The target was DNA polymerase I from Gammaproteobacteria.

Target sequence: MTNTILGPEEVVNKYGVPPELIIDFLALMGDSSDYIPGVPGVGEKTAQALLQGLGGLDTLYAEPEKIAGLSFRGAKTMAAKLEQNKEVAYLSYQLATIKTDVELELTCEQLEVQQPAAEELLGAVQKV

Starting binder sequence: NRRARRILSDFEDDMYDIMDDMVDVIEELKREGASEEARRYAKRILSIMIRMNDLAYLLKRALQ

All structures and effects described here are model-based predictions, and none has been tested by experiment.

With N53Q included, the binder was predicted to outbind the starting design, the initial reference. N53, on the binder's second helix, had no steady target contact, whereas the longer glutamine just reached target K81. Elsewhere, binder M19 settled against target T77 and binder D17 lost its salt bridge to target R73, so the gain may have reflected several small adjustments. This variant became the reference.

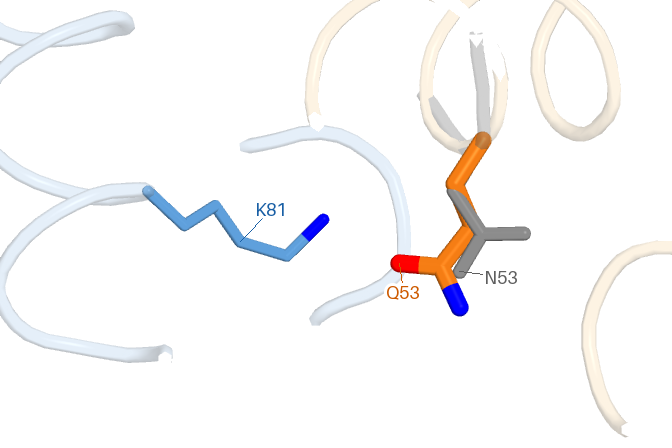
N53Q beside target K81, with the old side chain in gray, the new one in orange and the target residue in blue. Dashes in these pictures mark polar contacts in a single prediction; the text counts only contacts that most of the models share.

The computed verdict on L46M/R51I/L58I was that it strongly destabilized binding. In the reference, these second-helix residues had all met the target: L46 grazed T77 and Q84, R51 grazed Q84, and L58 rested on P40. The variant could not be placed reliably on the target, and the loss could not be assigned to any one substitution.

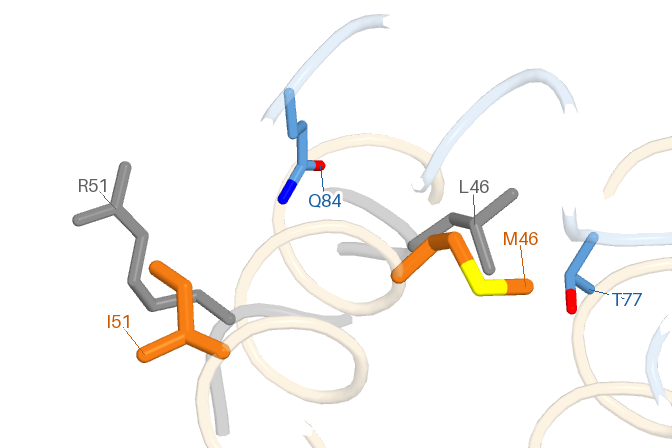
The L46M and R51I substitutions with target T77 and Q84.

Y57E was flagged for a predicted loss of affinity. The glutamate still lay against target P40 and G41, as the second-helix tyrosine had, and binder D17 regained its salt bridge to target R73. Proline and glycine offer no positive charge to a carboxylate, so this loop was probably better covered by an aromatic ring.

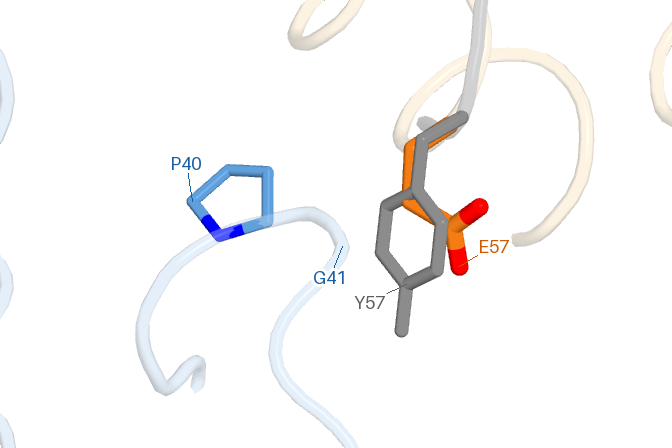
Y57E with target P40 and G41.

The modelled affinity of V23E came out behind that of the reference. V23, on the first helix, had lightly touched target K76 and T77. Glutamate formed a hydrogen bond to T77, but the binder shifted: its E12 and D13 bonded to the backbone of target G41 and G43, while D13 lost target R73 and S47 lost its backbone hydrogen bond with target Q84. The new bonds apparently did not repay those given up.

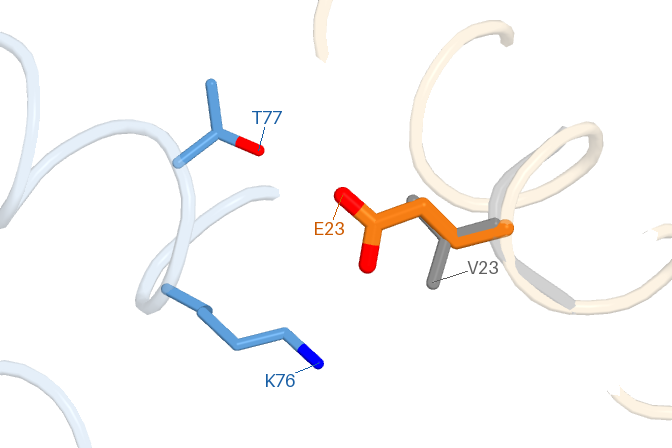
V23E with target K76 and T77, the old binder laid onto the new pose.

Introducing D20S sharply lowered the predicted affinity. D20, on the first helix, had lain against target K76, and with serine no dependable binding arrangement emerged. The shorter, neutral side chain presumably lost both reach and a favorable charge beside the lysine.

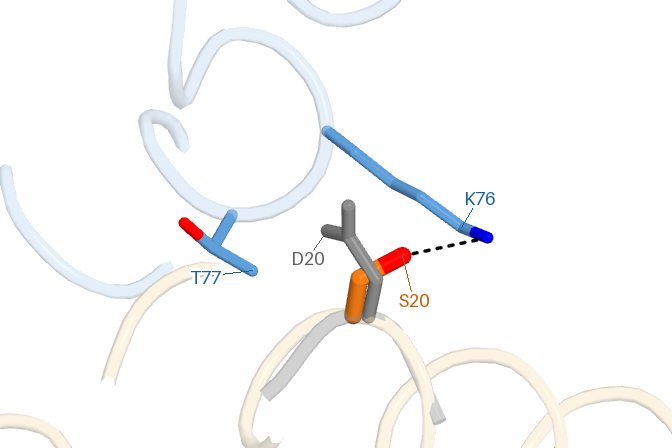
D20S with target K76 and T77.

When R61N was assessed, the binder was predicted to perform like the reference. R61, near the end of the second helix, had only brushed target S32, and asparagine made no lasting contact. Binder D13 also lost its packing against target R73. The arginine seemed to contribute little, and the reference was retained.

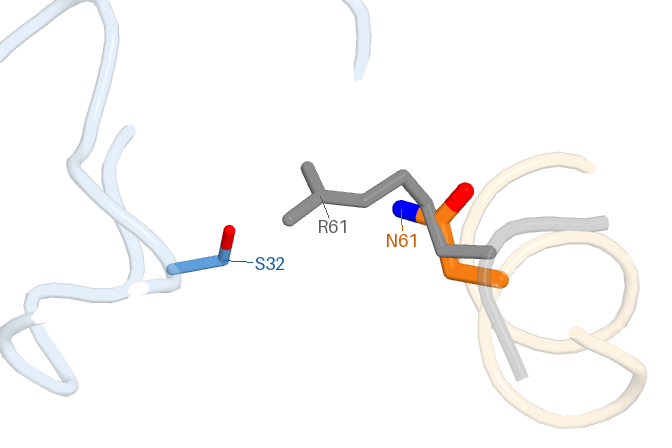
R61N with target S32.

Carrying D54F, the binder was expected to fall far short of the reference. D54, on the second helix, had rested against target P40, formed a salt bridge with K81 and made a hydrogen bond to N85. Phenylalanine can supply neither polar interaction and needs more room, which plausibly explained why the variant found no well-defined position on the target.

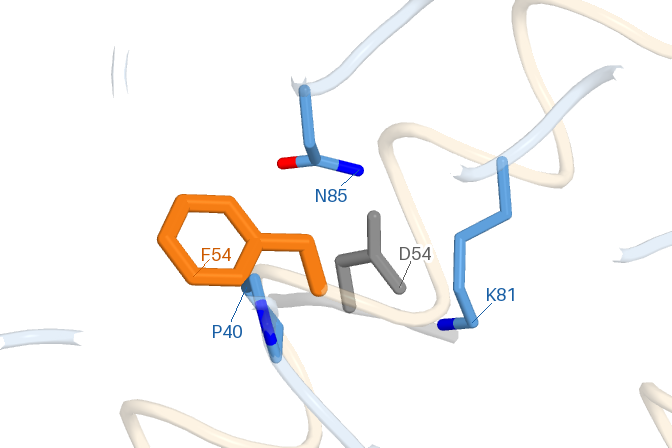
D54F with target P40, K81 and N85, the variant laid onto the earlier design's pose.

Q53H was judged neutral for predicted binding. Histidine turned the glutamine's glancing contact with target K81 into a hydrogen bond. Meanwhile, binder D17 gained a salt bridge to target R73 as binder D13 lost both its salt bridge and its packing there. An added hydrogen bond thus brought no evident net benefit, and Q53 stayed.

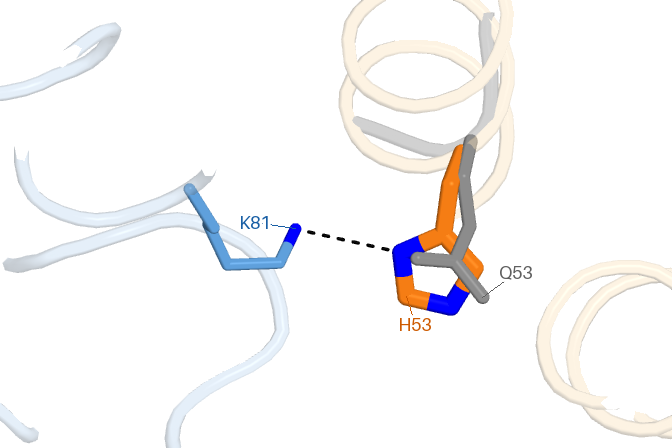
Q53H with target K81.

D54E was flagged for a large drop in computed affinity. It preserved the charge that had paired with target K81 and added only a methylene group, yet the model could no longer dock the binder with confidence. Together with D54F, this suggested that the site formed by target P40, K81 and N85 required a carboxylate at the reach of aspartate.

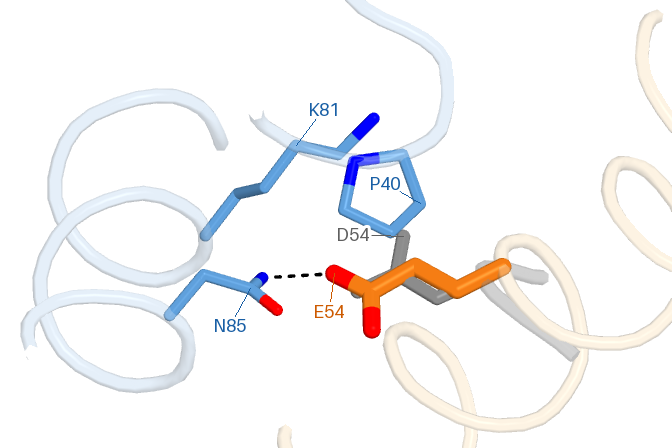
D54E with target P40, K81 and N85.

The predicted affinity of D13Q came out about even with the reference. On the first helix, glutamine kept the backbone hydrogen bond with target R73 and replaced the aspartate's salt bridge and packing with another hydrogen bond. Binder D17 picked up a salt bridge to the same arginine, perhaps compensating. The substitution was not carried forward.

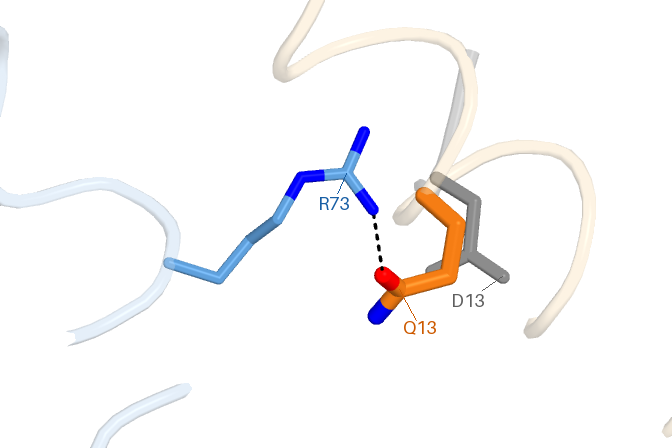
D13Q with target R73.

Introducing R51S raised the modelled affinity. The long arginine on the second helix had merely skimmed target Q84, whereas serine formed a hydrogen bond with it. A short hydroxyl-bearing side chain likely suited this partner, being less flexible and removing a positive charge from a binder that faced a basic surface. This variant became the reference.

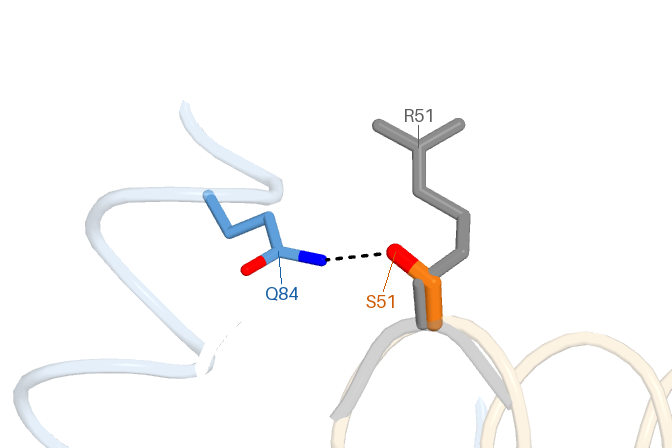
R51S with target Q84.

On assessment, Y16W/Y41L/L58Y was predicted to outperform the reference. On the first helix, Y16 had covered target R73 and G74; tryptophan kept both and extended to target G41, T77, M78 and K81. Binder position 41 had no steady target contact with either side chain, and Y58 lay on target P40 as leucine had.

Nearby, binder D20 gained a hydrogen bond to target T77, binder I50 closed against that threonine, and binder Q53 bonded to target K81, while binder Y57 lost target G41. The broad indole was a plausible source of the gain, but no variant isolated it. All three substitutions entered the reference.

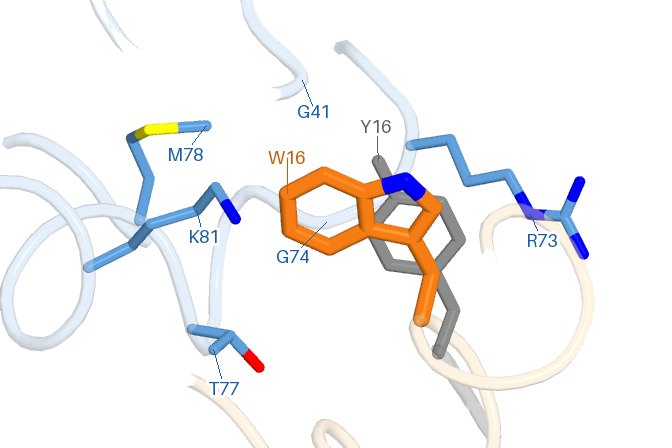
Y16W with target G41, R73, G74, T77, M78 and K81.

With D20Y present, the binder was expected to bind far more weakly than the reference. The aspartate had been lying against target K76 and hydrogen-bonding to T77, and the tyrosine variant had no credible docked arrangement. Since a small and a large neutral residue had both fared badly here, the position probably depended on a compact acidic group.

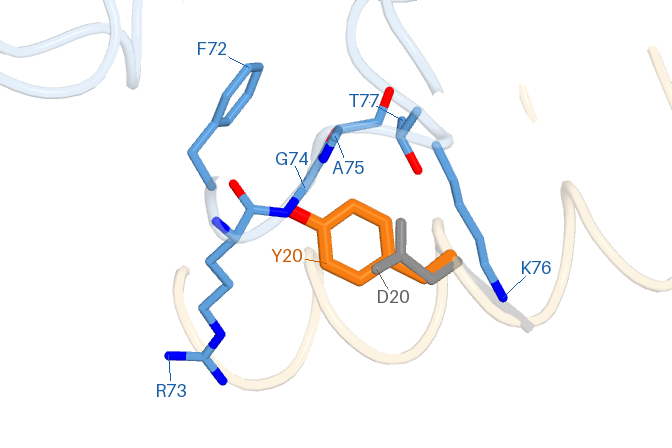
D20Y with target F72, R73, G74, A75, K76 and T77, the variant laid onto the earlier design's pose.

The computed verdict on E32R was that it stabilized binding. Neither side chain at this first-helix position made steady contact with the target, although binder D20 gained a hydrogen bond to the backbone of target G74. The contacts did not explain how the charge reversal helped. This variant became the reference.

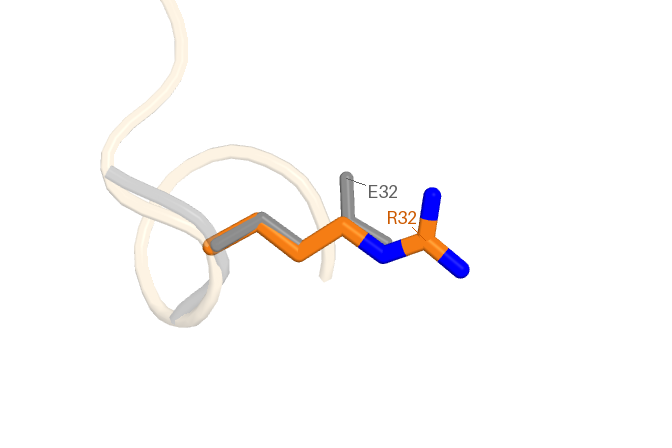
E32R, with no target residue close enough to be drawn.

M19Y was flagged for a steep loss of predicted affinity. The first-helix methionine had fitted against target T77, which tyrosine scarcely reached. The binder shifted, its E12 and D13 bonding to the backbone of target G41 and G43, much as with V23E. Binder W16 lost its packing with target R73, and binder D20 its packing with G74 and K76. The rigid ring apparently could not fit where a flexible chain had.

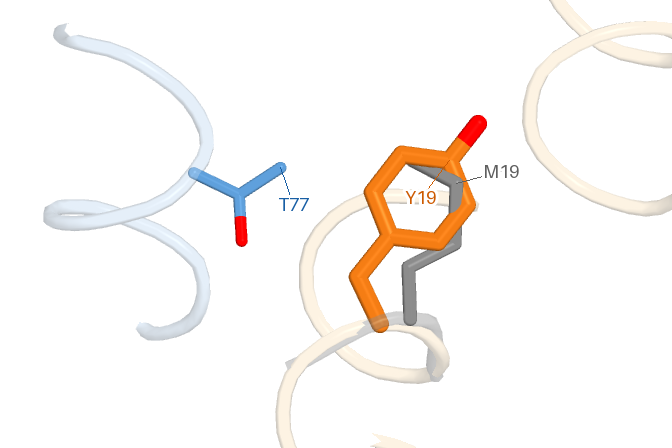
M19Y with target T77, the old binder laid onto the new pose.

The modelled affinity of M19L/V23Q/D54M came out far behind the reference. The substitutions replaced binder M19 against target T77, V23 against target K76, and D54 among target P40, K81 and N85, and the resulting complex was too uncertain to interpret. Losing D54 could have been enough, given the earlier variants there, but the effects were not separable.

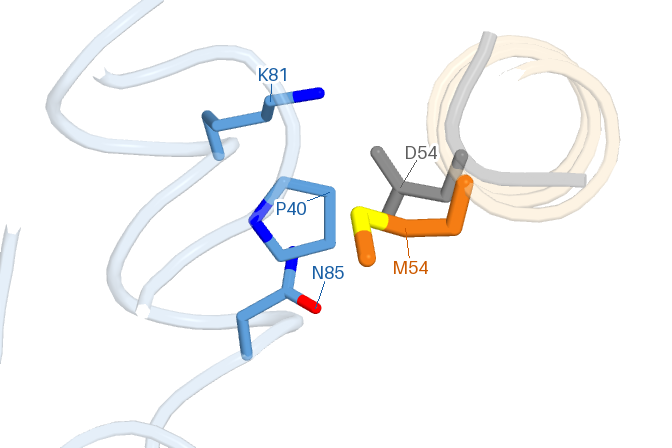
D54M with target P40, K81 and N85, the variant laid onto the earlier design's pose.

Introducing D17Y left the predicted affinity about the same. D17, on the first helix, had been only marginally in contact with target R73, and tyrosine lay more fully against it. Aromatic rings often pair well with arginine, but this contact brought no clear advantage, and D17 was retained.

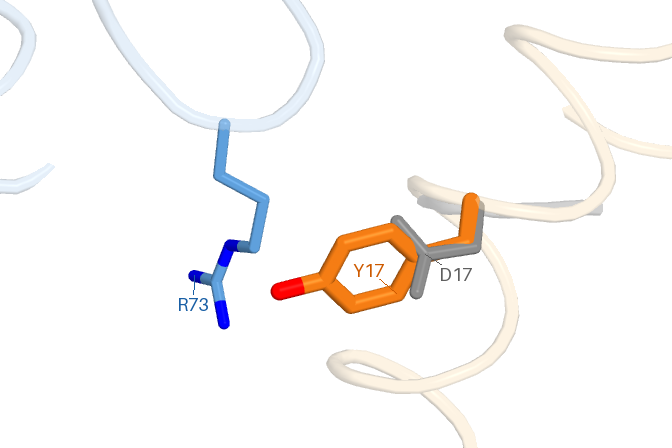
D17Y with target R73.

When Y58Q was assessed, the binder was predicted to underperform the reference. Tyrosine had rested on target P40, whereas glutamine had no steady partner. Binder D20 also lost its hydrogen bond to the backbone of target G74, though binder V23 gained contact with target T77. Leucine and tyrosine had both maintained the proline contact, suggesting that it called for a sizeable nonpolar surface.

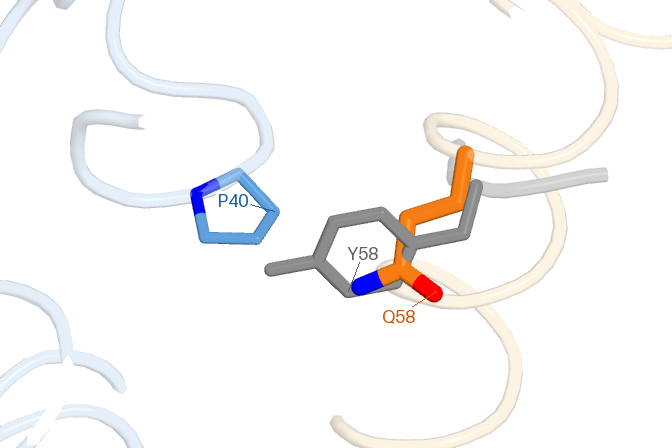
Y58Q with target P40.

The best design overall was the reference established by E32R, carrying Y16W/E32R/Y41L/R51S/N53Q/L58Y relative to the start. It was predicted to bind far better than the starting design, with a confidently modelled interface.

Final binder sequence: NRRARRILSDFEDDMWDIMDDMVDVIEELKRRGASEEARRLAKRILSIMISMQDLAYYLKRALQ

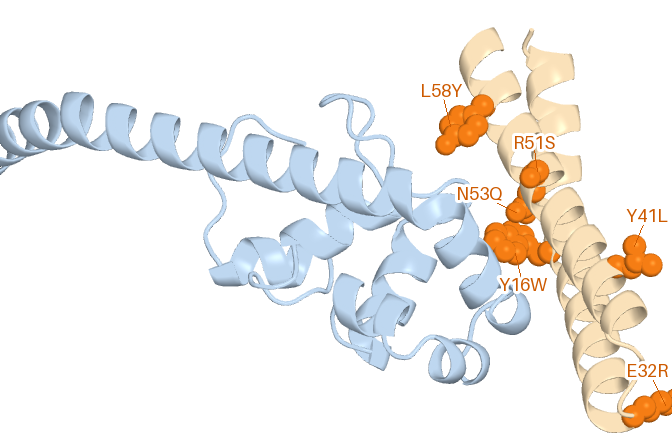
The whole final complex, with the target in pale blue, the binder in pale orange and side chains that differ from the start as orange spheres.

The predictions favored a binder that combined short acidic side chains with close nonpolar packing. Binder D54, paired with target K81 and N85, and binder D20, against the G74 to T77 stretch of the target, tolerated none of the replacements tried. Around them, the best design placed a broad aromatic at 16, a flexible methionine at 19 against target T77, and a small valine at 23 beside target K76. Aromatic rings at 57 and 58 covered target P40, while serine at 51 and glutamine or histidine at 53 supplied polar partners for target Q84 and K81.

Binder D24, I50 and S47 completed the interface, through a salt bridge to target K76, packing along the target helix and hydrogen bonds to target Q84, respectively, though none was varied. Binder positions 13, 17 and 61 accepted the changes tried, and arginine at 32 was favored for reasons that remained unclear. The predictions argued against resizing or neutralizing the aspartates at 20 and 54, placing a bulky ring at 19 or glutamate at 23, and exchanging the rings over target P40 for acidic or amide side chains.